User: My starting design is a nanobody against a NUDIX hydrolase from Actinomycetes. How does it sit on the target?

Target: MVRRADGRVLCIRRRDDGTWQIPGGVLEAGEHIPAGLRREVLEETGLAVEPVRLTGVYLNVVRNVVALVFACRLASDAGEASTQTEESAEISWLTLDEIRQRSVPAFAIRVLDACADNAETAIRSHDGLNLIAAGLEGSIADAS

Starting nanobody: EVQLVESGGGLVQAGGSLRLSCVASGINVENSLMAWYRQPPGNERDWVATIAGYLMYYADSVKGRFTVSRDNAKNTLYLQMNSLEPEDTATYYCWDKLNQIWGQGTLVTVSS

The predicted pose of the binder on its target:
């Protein structure tokens, strides 16, 4: 998550499904987490960034995928964002309200958590669309 | 098992309209991220529209002409296609992102 001084957040619109999210991707084999984050943001947006703080950890319970979200700053020599890339149909600096309106709940919450006024790292589960409780309320229903 | 079955394709004159249906089984369309794709003859499959909860997304080439929707009671996804152009000629597929499942496709032909 990269946030500008005016409070706008760097976002991409995916070419493959049209959804809006913060830039990111899959860590490659043998790749360290900060290096993978820098690589993915550069590939998707053309911007060089540095990770500052882990802001949240998100489990997709359907895909069994764990996402790590970092608050980042622009590198001191970062250029302008690309208008598009091979993976991103659109790259834009969105307000929090625009993110709430354009992103699915499971992805919008990642930005809201990273923008919260505390240093606590969020830990959440989702199904790829909505946030879900981590099975606590479901223990009686699971008696089937 | 998740299955998606498209229907409603056919031949239509340019400027005409069609409504495609995608009947789902094994999932609940209300709680799914679903999309329409199209494959023009001899070309790659292209994204058309996505529905996720209350959110609808459209490719620029179809924005304002196509509308994605769903009927939760029938567990069916729709694509309303208006102001059709010859360039809209393709096999149309529905897709469930969360389970990575495709339908078999329905052919739409738009004649000039």
């Amino acid at each position: 998550m990269v946030r500008r001084a005016d409070g706008r957040v760097l976002c991409i619109r995916r070419r493959d499904d049209g959804t809006w999210q913060i830039p990111g991707g899959v860590l490659e084999a043998g790749e360290h987490i900060p290096a993978g984050l820098r690589r993915e943001v550069l590939e998707e947006t053309g911007l060089a960034v540095e990770p500052v703080r882990l802001t949240g950890v998100y489990l997709n319970v359907v895909r069994n995928v764990v996402a790590l979200v970092f608050a980042c700053r622009l590198a001191s020599d970062a250029g302008e964002a690309s208008t598009q890339t091979e993976e991103s149909a659109e790259i834009s600096w969105l307000t929090l309200d625009e993110i709430r309106q354009r992103s699915v709940p499971a992805f919008a919450i990642r930005v809201l958590d990273a923008c919260a006024d505390n240093a606590e790292t969020a830990i959440r589960s989702h199904d790829g669309l909505n946030l879900i409780a981590a099975g606590l309320e479901g223990s009686i229903a699971d008696a089937s | 098992e998740v299955q998606l079955v498209e229907s409603g394709g056919g031949l239509v004159q340019a400027g005409g309209s069609l409504r495609l249906s995608c009947v789902a089984s094994g999932i609940n369309v209300e709680n799914s991220l679903m999309a329409w794709y199209r494959q023009p003859p001899g070309n790659e499959r292209d994204w058309v529209a996505t529905i996720a909860g209350y959110l609808m997304y459209y490719a620029d080439s179809v924005k304002g002409r196509f509308t994605v929707s769903r009927d939760n009671a029938k567990n069916t996804l729709y694509l309303q296609m208006n102001s059709l152009e010859p360039e809209d000629t393709a096999t149309y597929y529905c897709w469930d992102k969360l389970n990575q499942i495709w339908g078999q496709g329905t052919l739409v032909t738009v004649s000039s």

Model: It has no dependable predicted placement. All structures and binding effects here come from computational prediction, not laboratory measurement. Residues are numbered sequentially along each chain, not by an antibody scheme.

User: The first step changes the binder's CDR2: threonine 50 to arginine, alanine 52 to proline, glycine 53 to serine and tyrosine 58 to asparagine. Characterise the effect on binding.

Model: The original residues have no assignable contacts. The effect is unfavourable: predicted binding suffers. The variant has no settled placement either, so contacts cannot explain why. The starting design remains the current lead.

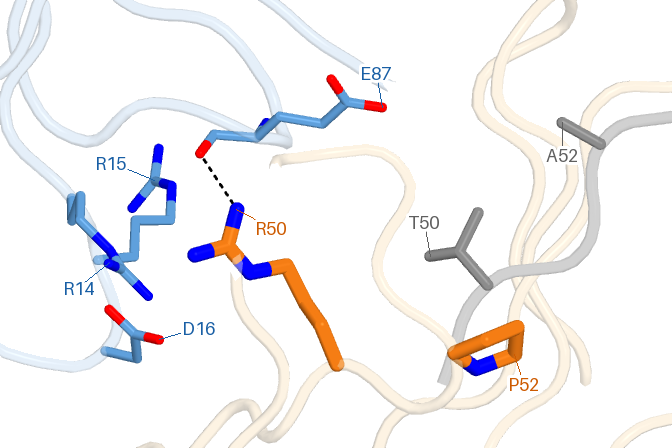
Threonine 50 to arginine and alanine 52 to proline, with the old binder laid onto the new pose: old side chains gray, new ones orange, and target Arg14, Arg15, Asp16 and Glu87 blue. Here and below, any dashes link polar atoms that lie close in one sampled model; some don't hold up in repeat predictions, and the text doesn't count them.

User: Is changing leucine 33 to phenylalanine, in CDR1, predicted to leave the target bound more firmly?

Model: Leu33 has no identifiable partner to start from. Yes, far more firmly, by prediction. The binder now takes a defined position, with Phe33 against target Thr19. The broad, rigid ring probably offers a better packing surface than leucine. This variant becomes the current lead.

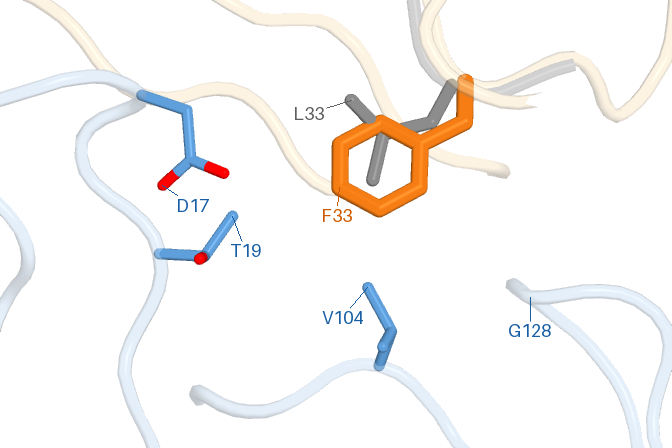
Leucine 33 to phenylalanine, with target Asp17, Thr19, Val104 and Gly128.

User: In CDR2, Leu55 rests against target Val104. Describe the consequence of leucine 55 to lysine.

Model: None: predicted binding is about the same. Lys55 hydrogen-bonds to the backbone of target Arg100 and Ser103, perhaps trading a hydrophobic contact for polar ones of similar worth. The current lead keeps leucine.

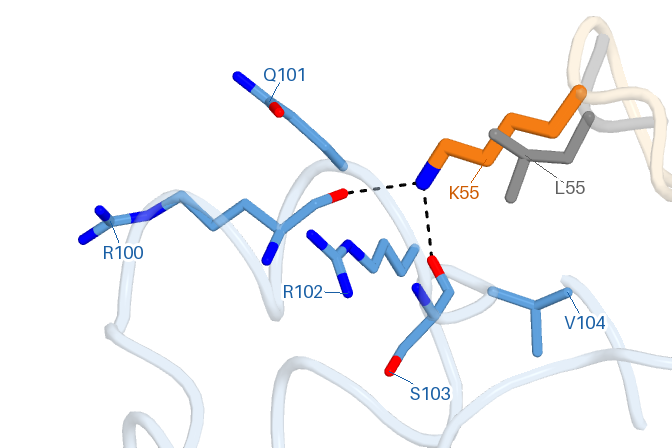
Leucine 55 to lysine, with target Arg100 through Val104.

User: Characterise the effect of tyrosine 58 to isoleucine, also in CDR2.

Model: Tyr58 only grazes target Arg13. The effect is neutral: modelled binding is essentially unaltered. Ile58 grazes the same residue, suggesting that the ring and hydroxyl add little here. The replacement is not kept.

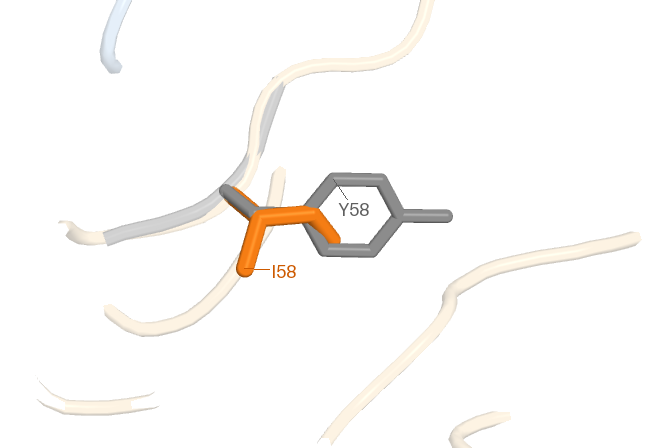
Tyrosine 58 to isoleucine, with no target residue near enough to draw.

User: Lys97 in CDR3 forms a salt bridge with target Asp17. Is the variant with lysine 97 to leucine expected to hold the target more firmly than the current lead does?

Model: No, far less firmly in the prediction, and the binder loses its defined position. Leucine cannot pair with a carboxylate, so this lone replacement suggests that the salt bridge is an anchor. Lys97 stays.

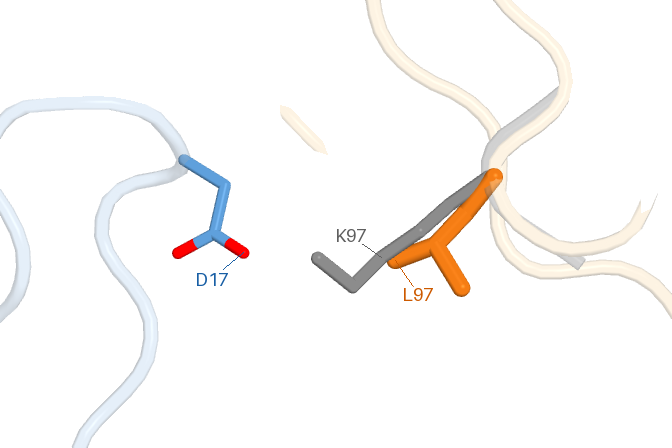
Lysine 97 to leucine, with the variant laid onto the earlier design's pose beside target Asp17.

User: The next step combines leucine 55 to histidine, tyrosine 57 to arginine, tyrosine 58 to phenylalanine and lysine 97 to arginine. What do the old residues touch, and what is the consequence?

Model: Binder Tyr57 lies against target Gly18 and Thr19 and hydrogen-bonds to the Arg102 backbone. Leu55 meets target Val104, Tyr58 brushes target Arg13, and Lys97 pairs with target Asp17. Decline is the prediction, and a large one, so the set is dropped. No reliable placement remains. Keeping a positive charge at 97 is not enough in this combination, though no single replacement can be blamed.

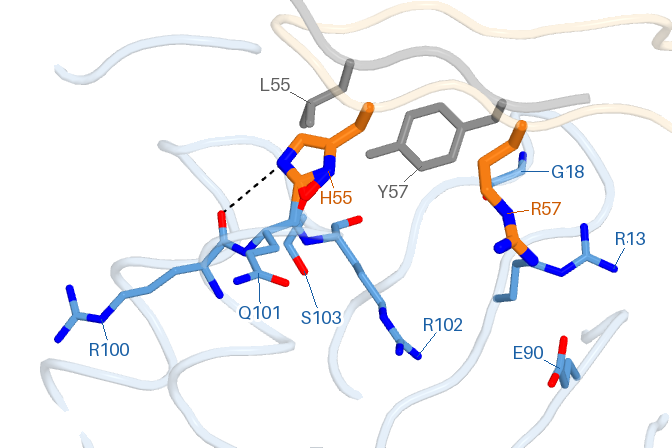
Tyrosine 57 to arginine and leucine 55 to histidine, with target Arg13, Gly18, Glu90 and Arg100 through Ser103.

User: Characterise the joint effect of alanine 52 to leucine, glycine 53 to aspartate, leucine 98 to isoleucine and glutamine 100 to valine.

Model: Ala52 lightly touches target Val104 and Leu129, and Gly53 skims the latter. In CDR3, Leu98 rests on target Gly128 and Gln100 on target Arg63. The effect is strongly unfavourable: predicted binding suffers and the placement becomes uncertain. Added bulk and charge beside a hydrophobic patch may be responsible, but so may the CDR3 changes. None is kept.

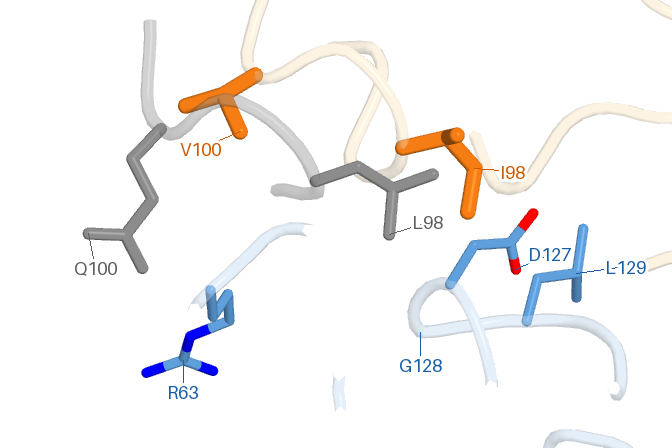
Leucine 98 to isoleucine and glutamine 100 to valine, with target Arg63, Asp127, Gly128 and Leu129.

User: Is the target predicted to be bound more firmly with leucine 55 to methionine plus tyrosine 57 to asparagine?

Model: Leu55 contacts target Val104, while Tyr57 spans target Gly18, Thr19 and Arg102. No, the computed hold is much weaker, with no clear docking position. Asparagine may be too small and polar to replace the ring, although methionine could contribute. The current lead stands.

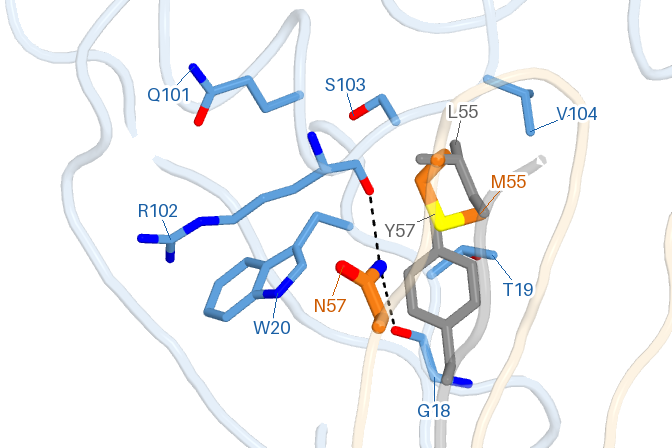
Tyrosine 57 to asparagine and leucine 55 to methionine, with target Gly18 through Trp20 and Gln101 through Val104.

User: Take serine 32 to threonine, tyrosine 57 to phenylalanine, lysine 97 to aspartate and leucine 98 to threonine. Give the old contacts, then a one-word verdict.

Model: Ser32 grazes target Leu129, and Tyr57 meets target Gly18, Thr19 and Arg102. Lys97 pairs with target Asp17, and Leu98 lies on target Gly128. Decline, steep in the prediction, so all four are discarded. The binder has no trustworthy placement. Repulsion between its Asp97 and target Asp17 is plausible, but this step does not isolate it.

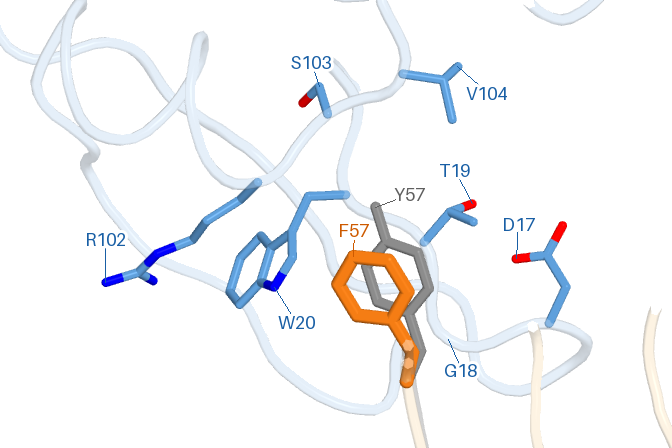
Tyrosine 57 to phenylalanine, with the variant laid onto the earlier design's pose beside target Asp17 through Trp20 and Arg102 through Val104.

User: Characterise the effect of tyrosine 57 to leucine with leucine 98 to phenylalanine.

Model: Tyr57 covers target Gly18 and Thr19 and bonds to the Arg102 backbone, while Leu98 meets target Gly128. Neutral: expected binding hardly changes, and the pair is not adopted. Leu57 sits against target Thr19 and Arg102, and Phe98 still meets Gly128.

Elsewhere, binder Phe33, Tyr37 and Leu55 gain packing with target Asp17, Asp16 and Arg102, respectively. Binder Trp47 loses its packing with target Asp16, and binder Asp60 its salt bridge to target Arg13. These shifts may cancel, and tyrosine's hydrogen bond appears dispensable.

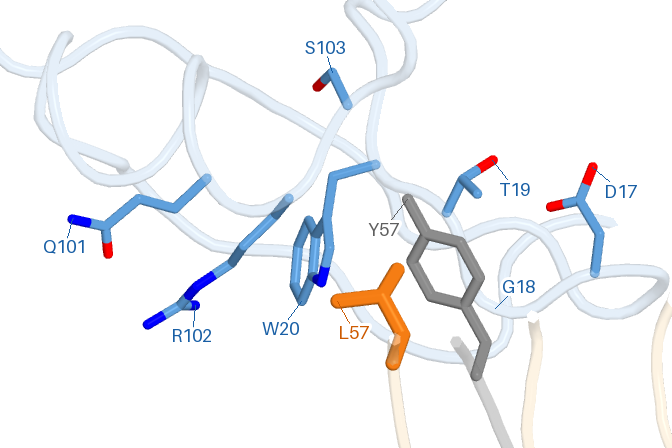
Tyrosine 57 to leucine, with target Asp17 through Trp20 and Gln101 through Ser103.

User: Does tyrosine 57 to tryptophan with asparagine 99 to glycine give a firmer modelled hold?

Model: Tyr57 has those same partners, while Asn99 in CDR3 has no consistent one. No, the predicted hold is far weaker and the placement is unresolved. Tryptophan may be too bulky, or glycine may loosen CDR3. Neither is carried forward.

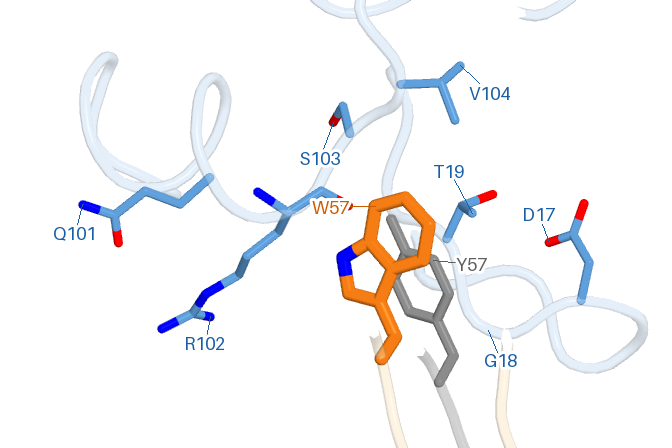
Tyrosine 57 to tryptophan, with target Asp17 through Thr19 and Gln101 through Val104.

User: Binder Gly53 and Tyr58 only skim target Leu129 and Arg13, respectively. What follows from glycine 53 to valine with tyrosine 58 to serine?

Model: Decline. The predicted loss is large, no definite pose survives, and the pair is dropped. Position 53 may need glycine's small size or backbone freedom. Yet tolerating isoleucine at 58 does not mean tolerating serine.

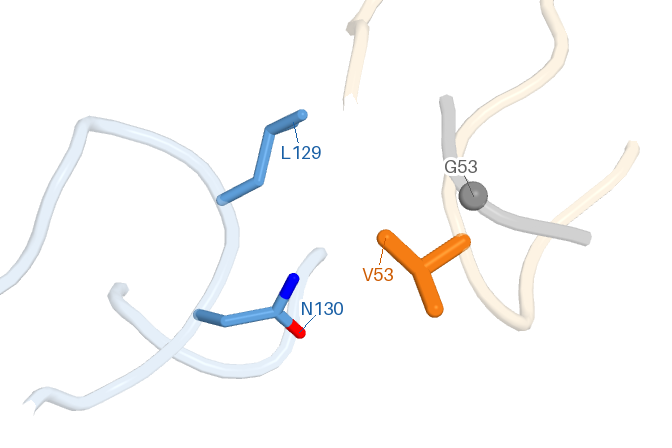
Glycine 53 to valine, with target Leu129 and Asn130.

User: Characterise the effect of leucine 55 to valine.

Model: Leu55 leans on target Val104. Unfavourable: modelled binding suffers, so leucine stays. Val55 only brushes target Gln101 and Arg102. It is probably too short for either leucine's packing or lysine's reach toward the backbone.

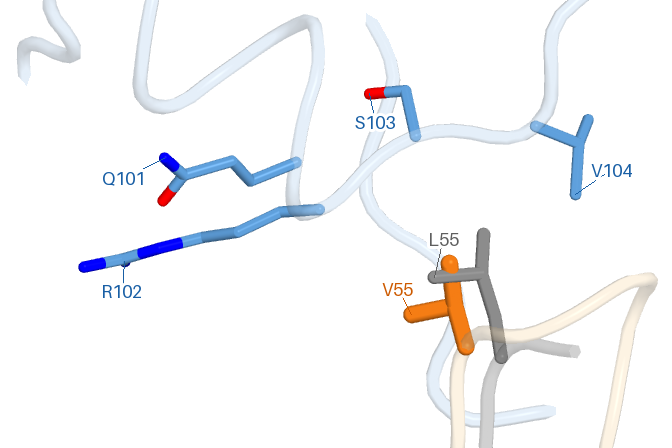
Leucine 55 to valine, with target Gln101 through Val104.

User: Is the target expected to be held more firmly after asparagine 31 to glutamate and alanine 52 to serine?

Model: Both old residues lightly touch target Leu129, and Ala52 also grazes target Val104. No, much less firmly by prediction, with no dependable placement. That hydrophobic patch may disfavour added charge or polarity, though the two effects cannot be separated. Both replacements are dropped.

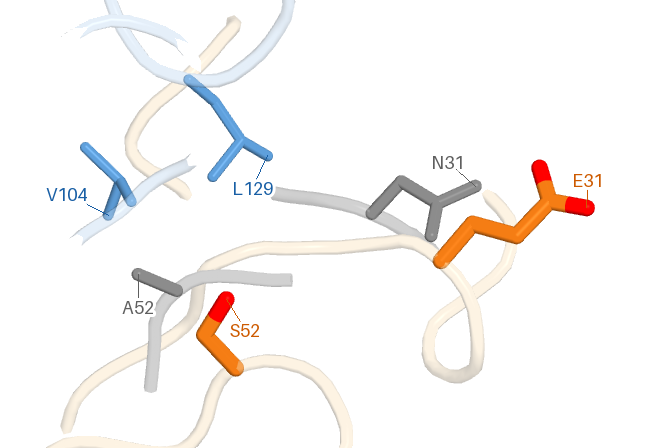
Alanine 52 to serine and asparagine 31 to glutamate, with target Val104 and Leu129.

User: Leu55 still meets target Val104, and Tyr57 target Gly18, Thr19 and Arg102. Sum up leucine 55 to lysine with tyrosine 57 to phenylalanine.

Model: Improvement in predicted binding, making this the current lead. Lys55 hydrogen-bonds to the backbone of target Arg100 and Ser103. Phe57 gives up tyrosine's hydrogen bond but lies against target Gly18, Thr19 and Arg102. Binder Phe33 and Thr50 gain packing with target Asp17, and binder Tyr37 with target Asp16, while binder Asp60 loses its salt bridge to target Arg13.

Lys55 alone is neutral, so the gain seems to need Phe57, possibly in partnership with it. Removing the hydroxyl may let the ring settle more snugly.

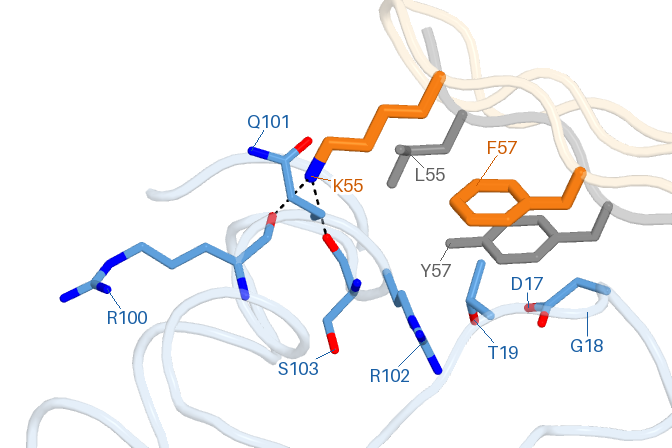
Tyrosine 57 to phenylalanine and leucine 55 to lysine, with target Asp17 through Thr19 and Arg100 through Ser103.

User: Characterise the effect of asparagine 28 to threonine with glutamine 100 to aspartate.

Model: Asn28 in CDR1 has no lasting target contact, and Gln100 rests against target Arg63. Neutral: computed binding is about level, so the current lead stands. Thr28 finds no steady partner either. Asp100 only grazes Arg63, with no salt bridge despite their opposite charges.

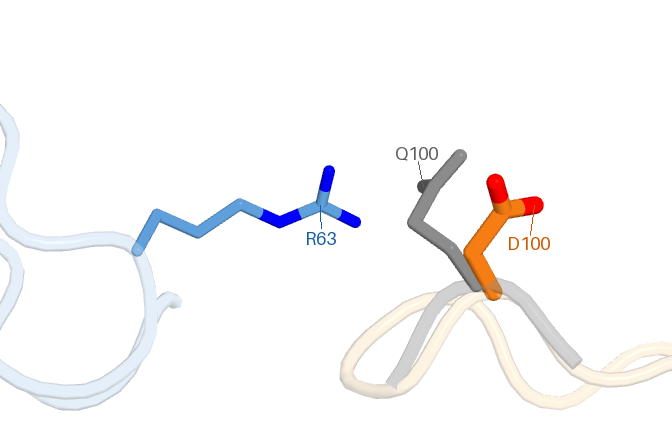
Glutamine 100 to aspartate, with target Arg63.

User: Does combining asparagine 28 to threonine, glutamate 30 to aspartate, methionine 34 to leucine and glutamine 100 to aspartate give a firmer computed hold?

Model: Of the old residues, only Gln100 has a steady partner, target Arg63. Yes, the predicted hold is firmer, and all four enter the current lead. Asp100 just brushes Arg63, and the three CDR1 residues still make no regular target contact. Binder Lys55 adds packing with target Gln101, and binder Asp60 regains its salt bridge to target Arg13.

Comparison with the previous step points to Asp30, Leu34 or both, perhaps through an adjustment of CDR1's shape. Direct contacts at those positions do not explain the gain.

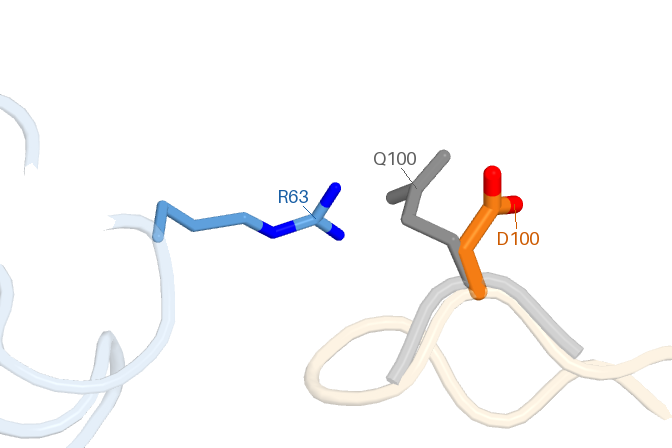
Glutamine 100 to aspartate, beside target Arg63.

User: Which design is best overall?

Model: That latest lead is predicted to bind far better than the start, with moderate confidence in its interface. Its new residues are Thr28, Asp30, Phe33, Leu34, Lys55, Phe57 and Asp100.

Final nanobody: EVQLVESGGGLVQAGGSLRLSCVASGITVDNSFLAWYRQPPGNERDWVATIAGYKMFYADSVKGRFTVSRDNAKNTLYLQMNSLEPEDTATYYCWDKLNDIWGQGTLVTVSS

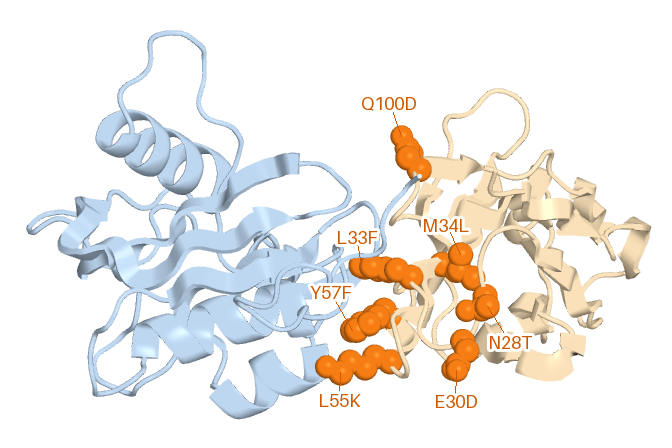
The whole final complex, with the target pale blue, the binder pale orange and side chains that differ from the start as orange spheres.

User: What does this target want from a binder?

Model: The predictions favour a positive charge and aromatic packing around the target's acidic loop. Binder Lys97 forms salt bridges with target Asp16 and Asp17, despite the like charge of nearby Arg14. Binder Tyr37, Trp47, Thr50 and Trp95 pack around that loop, and binder Asp60 pairs with target Arg13. Phenylalanine at binder position 33, the clearest single gain, spans target Asp17, Thr19, Val104 and Leu129.

They also favour phenylalanine at binder position 57, together with a lysine at 55 that reaches the backbone at the end of a target helix. Position 98 suits a hydrophobic side chain such as leucine, against target Gly128 and Leu129.

The predictions argue against removing the charge at 97 or shortening 55 to valine. More tentatively, since these replacements come in combinations, they disfavour arginine, asparagine or tryptophan at 57, and larger or more polar residues in place of the binder's Ala52 and Gly53.